# Side-chain edits in a nanobody designed against a HipA N-terminal domain protein

A loop valine, surrounded by hydrophobic side chains from the nanobody's framework and CDR3, marks the modelled binding site on the target, a HipA N-terminal domain-containing protein from Gammaproteobacteria. All structures and binding changes described here are computed predictions, not measurements.

Target sequence: MGRKVNVFMFGKLAGTIEEFNDQFAFTYSDNYKGKSVSLSLPIAQKTHLSKELHPYFTGLIPEGWLKKRFSEIQKIDERDTFGLLSANGADLLGAITVLPYVREHDSAKQVINT

Starting nanobody: QVQLVESGGGLVQAGDSLRLSCAASGRLSSSTIMAWFRQAPGKEREFVAAIIWGGGRTYYADSVRGRFTISKDNAKNTVNLRMNSLKSEDTAIYYCAALEIRISSGYSSLEFSVYWGQGTQVTVSS

Numbering is sequential along each chain and follows no antibody scheme. The valine is target V102, met by binder F37, L99, V114 and W116. At another patch, binder F47 and Y59 rest on target F8. Every edit is to the binder and is made on the running best.

## 1. F112→N

In terms of predicted binding, F112→N makes the binder inferior to the starting design. In CDR3, F112 lies against target P100 and Q110 and shares a backbone hydrogen bond with the latter. The mutant cannot be placed reliably, perhaps because a small polar amide cannot replace a ring packed against proline.

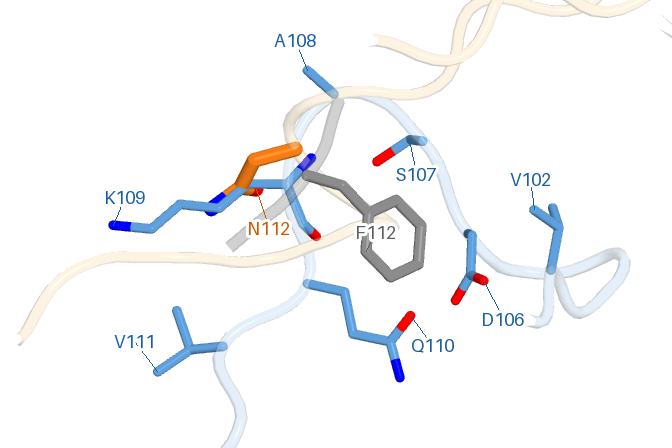
F112→N laid onto the earlier pose near target V102, D106 and Q110, with the old side chain gray, the new one orange and target residues blue. The close-ups each come from a single predicted structure, whose polar contacts are dashed; some don't hold up in repeat predictions, and the text doesn't count them.

## 2. F112→L

The computed verdict on F112→L is detrimental. Leucine keeps the position beside target P100 and Q110 hydrophobic, yet the mutant's binding geometry is uncertain. This suggests that the ring's size or flat shape matters too.

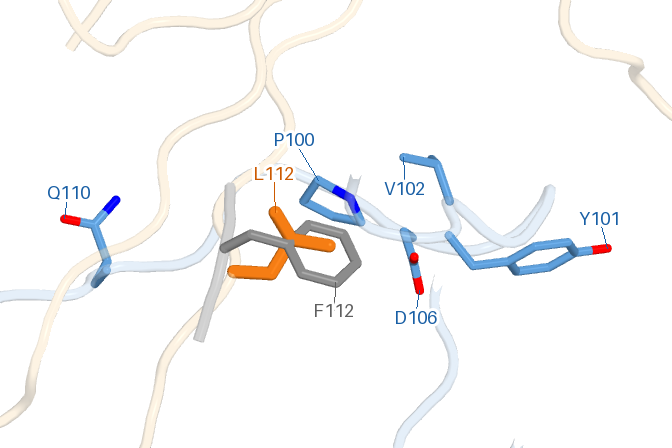
F112→L beside target P100, V102, D106 and Q110.

## 3. L99→F

The predicted effect of L99→F on binding, judged against the running best, is a reduction. L99 of CDR3 nestles against target P100 and V102, and no dependable pose emerges with phenylalanine. A rigid ring may fit poorly where the branched leucine sits.

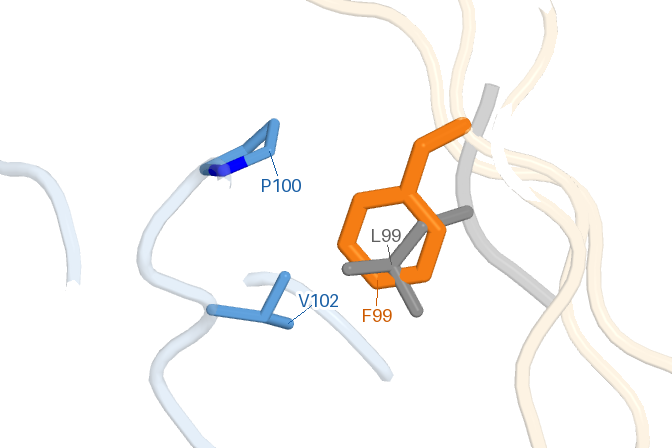
L99→F beside target P100 and V102.

## 4. V114→T

V114→T is expected to leave the binder inferior to the running best. V114 in CDR3 contacts target V102 and D106, whereas the mutant's contacts are unresolved. Threonine has nearly the same shape, so the likely cost is a hydroxyl replacing a methyl next to the target's valine.

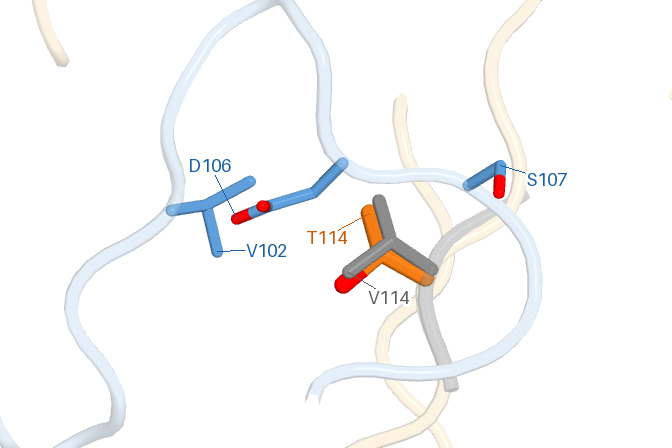
V114→T laid onto the earlier pose, with target V102, D106 and S107.

## 5. G106→V

The prediction for G106→V comes out detrimental. This CDR3 glycine only grazes target K75, and the mutant has no trustworthy placement. With little contact to lose, the cause may be that valine restricts a backbone shape open to glycine.

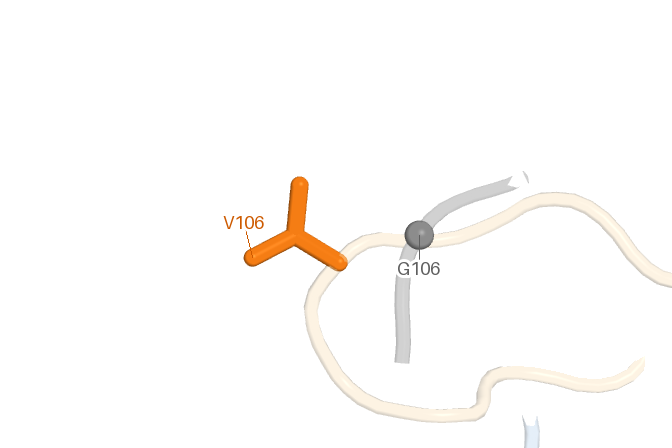
G106→V, with no target residue near enough to draw.

## 6. S105→N

Judged against the running best, the modelled effect of S105→N is an improvement. Neither serine nor asparagine keeps a steady hold on the target from this CDR3 position, so direct contacts do not explain the gain. An influence on loop shape is possible. The edit is carried forward.

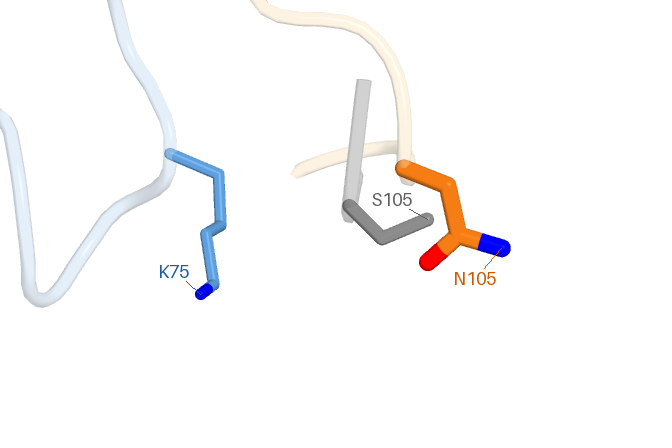
S105→N near target K75.

## 7. Y107→F

For binding the target, Y107→F is predicted to be inferior to the running best, which now carries N105. Both rings lie against target K75, I76 and D77 from CDR3. The unchanged contacts leave the loss unexplained, although tyrosine's hydroxyl may suit this charged loop.

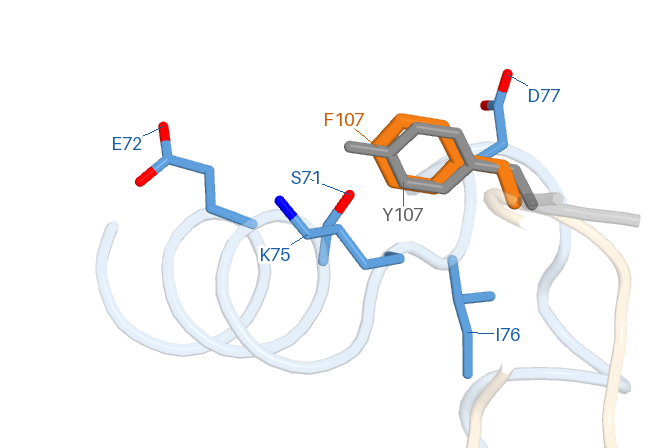
Y107→F beside target K75, I76 and D77.

## 8. F112→L

Modelled again, now with N105 present, F112→L is strongly detrimental. In this running best, F112 leans on target D106 and I112, while the leucine mutant finds no convincing orientation. The ring's neighbours have shifted, but leucine again seems unable to fill its place.

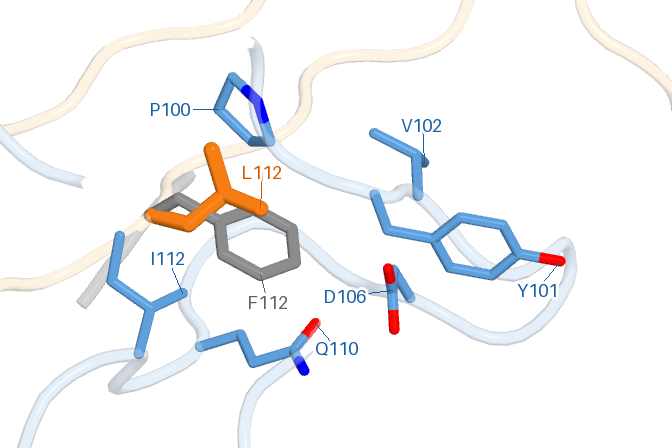
F112→L beside target P100, V102, D106 and I112.

## 9. S113→M

The computed effect of S113→M on binding is a large reduction. S113 in CDR3 brushes target S107, A108 and K109, and the mutant's pose is uncertain. Methionine's long side chain may crowd a stretch of target that passes close to the binder.

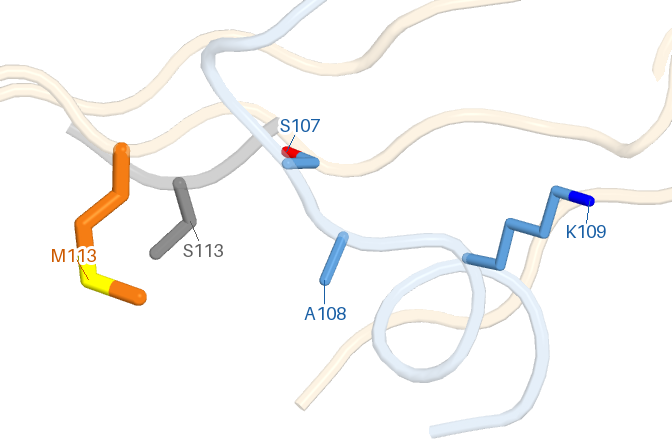
S113→M beside target S107, A108 and K109.

## 10. F112→A

F112→A is predicted to make the binder far inferior to the running best. Only a methyl remains of the side chain that met target D106 and I112, and the complex cannot be modelled with confidence. Losing the ring probably leaves a gap in the interface.

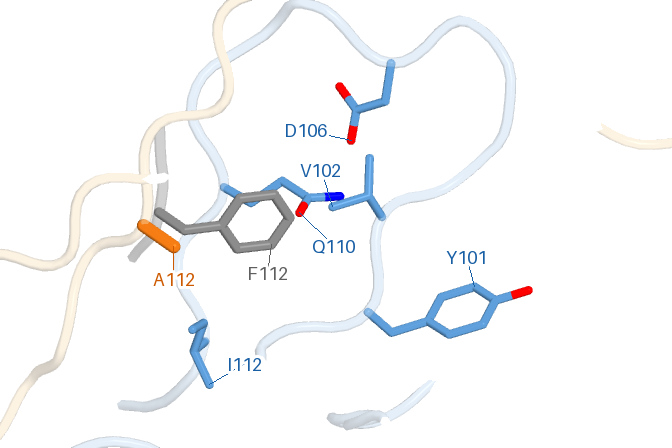
F112→A beside target V102, D106, Q110 and I112.

## 11. Y59→D

The modelled verdict on Y59→D is strongly detrimental. Y59 of CDR2 covers target F8, G11, T97 and L99, a largely nonpolar patch formed mostly by strands. The mutant has no reliable pose, plausibly because aspartate removes the aromatic surface and brings a charge that is costly to bury.

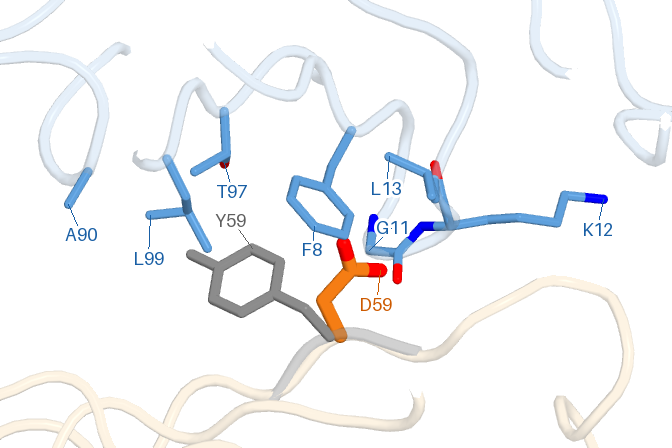
Y59→D laid onto the earlier pose, with target F8, G11, T97 and L99.

## 12. R57→G

Against the running best, R57→G brings a large reduction in predicted binding. R57 in CDR2 only skims target A90, L92 and T97, yet the mutant's placement is doubtful. Such light contacts hardly account for the loss, and glycine may also loosen the loop.

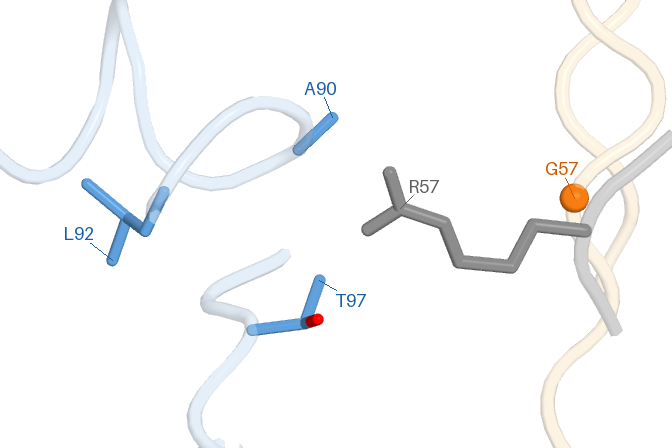
R57→G beside target A90, L92 and T97.

## 13. Y59→F

In terms of computed binding, Y59→F makes the binder superior to the running best. Phenylalanine keeps tyrosine's contacts with target F8, G11, T97 and L99. Together with the aspartate result, this suggests that the patch favors a nonpolar ring and has little use for the hydroxyl. F59 joins N105 in the running best.

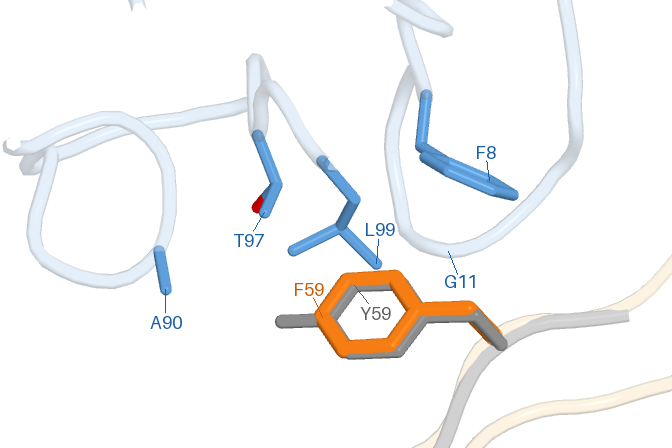
Y59→F beside target F8, G11, T97 and L99.

## 14. L99→E

The prediction for L99→E is strongly detrimental. L99 here rests on target V102, and the mutant yields no credible arrangement. Glutamate would press a charge against a hydrophobic side chain. With phenylalanine also disfavored, the position appears to need both nonpolar character and a suitable shape.

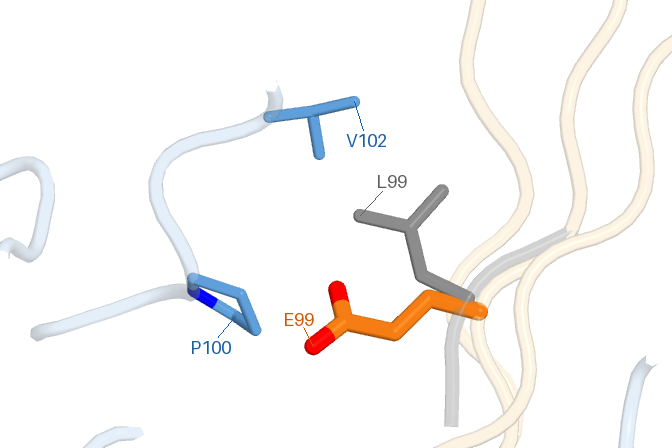
L99→E laid onto the earlier pose, with target P100 and V102.

## 15. F112→V

The expected effect of F112→V on binding is a large reduction. F112 now spans target P100, V102 and D106, while the mutant's contacts cannot be assigned. Valine is probably too short to cover this surface, consistent with the losses for asparagine, leucine and alanine.

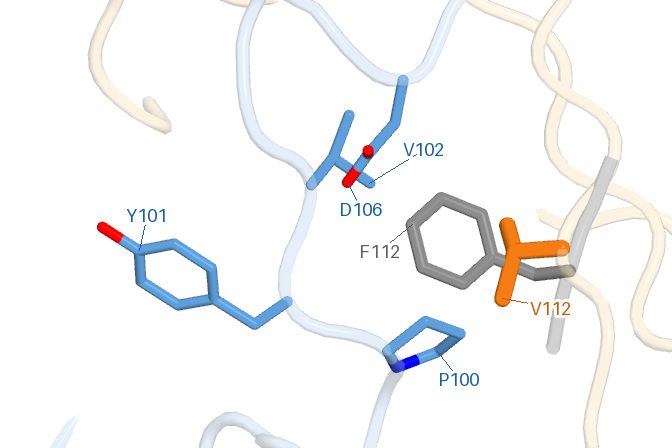
F112→V beside target P100, Y101, V102 and D106.

## 16. L110→K

L110→K leaves predicted binding on par with the running best. L110 in CDR3 touches S86 on a target helix, whereas lysine finds no lasting partner. That contact seems dispensable, and the charge may simply face solvent. The edit is not kept.

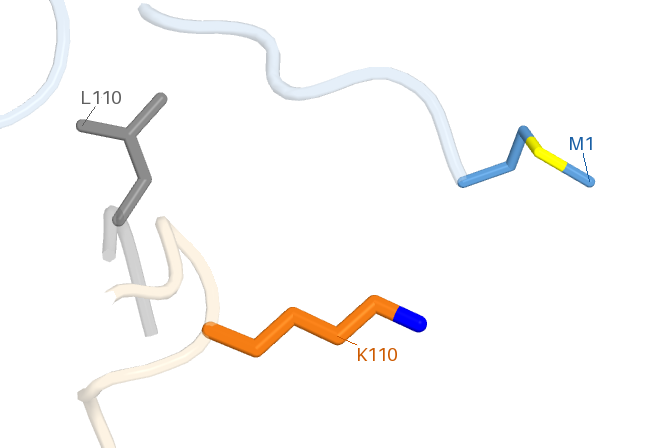
L110→K with the old binder laid onto the new pose, showing target M1.

## 17. R102→T

The computed verdict on R102→T is detrimental. Neither side chain at this CDR3 position consistently reaches the target, so the contacts offer no explanation. An indirect effect through loop shape or overall charge is conceivable.

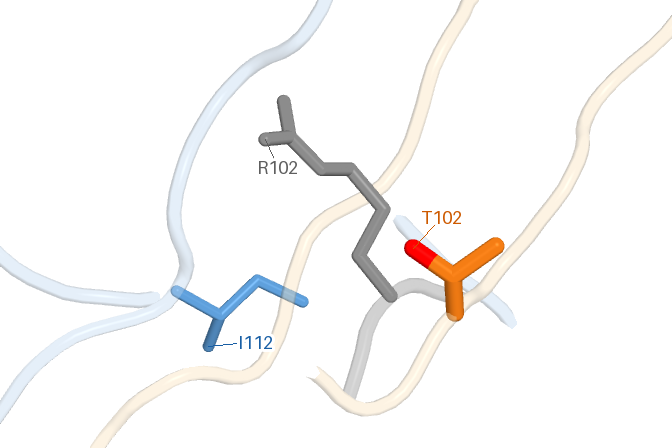
R102→T near target I112.

## 18. Y115→W

Judged against the running best, the predicted effect of Y115→W is an improvement. Y115 in CDR3 scarcely reaches target Q110, but tryptophan settles on target A108, and binder V114 gains contact with target S107. The larger ring may help seat this target loop along CDR3. The edit is carried forward.

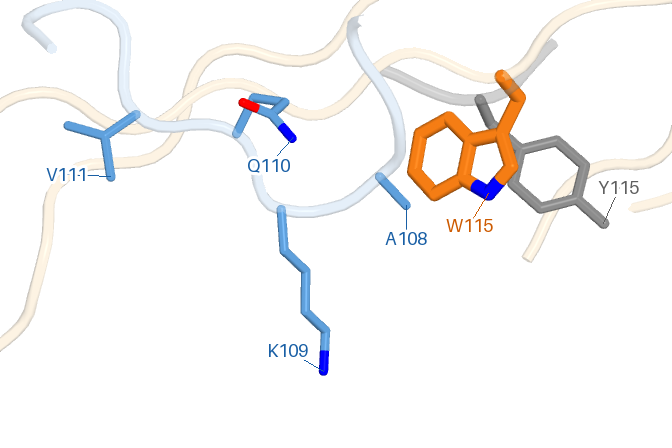
Y115→W beside target A108, K109, Q110 and V111.

## 19. Y107→H

Y107→H is expected to bind on par with the running best. Y107 now makes only glancing contact with target K75, as does histidine. A polar ring may suffice, which would fit the loss with phenylalanine, although that mutant was made when the position had closer contacts. Tyrosine is retained.

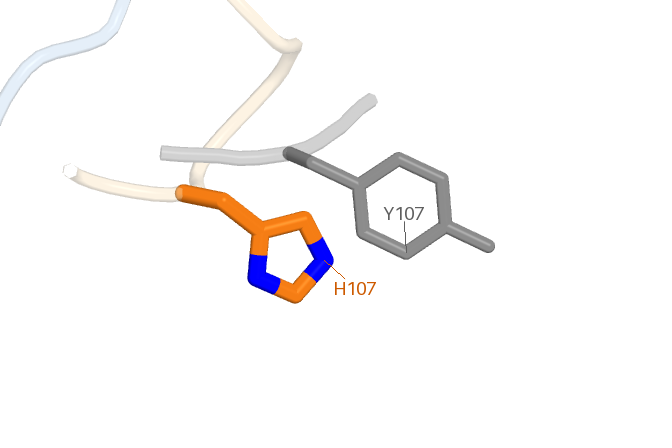
Y107→H, with no target residue near enough to draw.

## The final design

The best design overall is S105→N/Y59→F/Y115→W. It is predicted to bind far better than the start, and its interface is modelled with moderate confidence.

Final nanobody: QVQLVESGGGLVQAGDSLRLSCAASGRLSSSTIMAWFRQAPGKEREFVAAIIWGGGRTFYADSVRGRFTISKDNAKNTVNLRMNSLKSEDTAIYYCAALEIRISNGYSSLEFSVWWGQGTQVTVSS

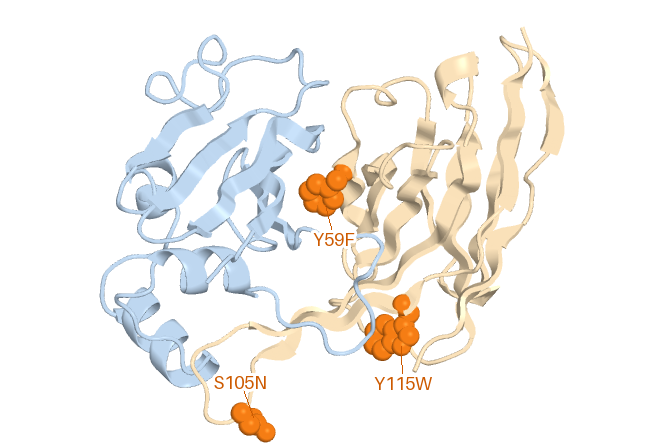
The final complex, with the target pale blue, the binder pale orange and the side chains of S105→N/Y59→F/Y115→W as orange spheres.

## What the target wants from a binder

The predictions favor close hydrophobic packing at two patches. Around target P100 and V102, they prefer binder F112 for its ring and L99 and V114 for their aliphatic side chains, with a small residue at 113 and tryptophan at 115 beside target A108. On target F8, T97 and L99, they prefer an aromatic ring at binder position 59, with phenylalanine ahead of tyrosine.

The framework, untested by these edits, supports both patches in the model. Binder F37 and W116 meet target V102, binder Q39 hydrogen-bonds to target E104, and binder D62 forms a salt bridge with target K12.

Residues with little initial contact also matter. The predictions favor binder R102, N105 and G106, as well as R57, which in the final model hydrogen-bonds to target T97 and the backbone of target A90. Binder position 107 appears to suit a polar ring, and 110 tolerates lysine. The binder edits they disfavor are a negative charge at 59 or 99, a hydroxyl at 114, extra bulk at 99, 106 or 113, and any tested replacement of the ring at 112.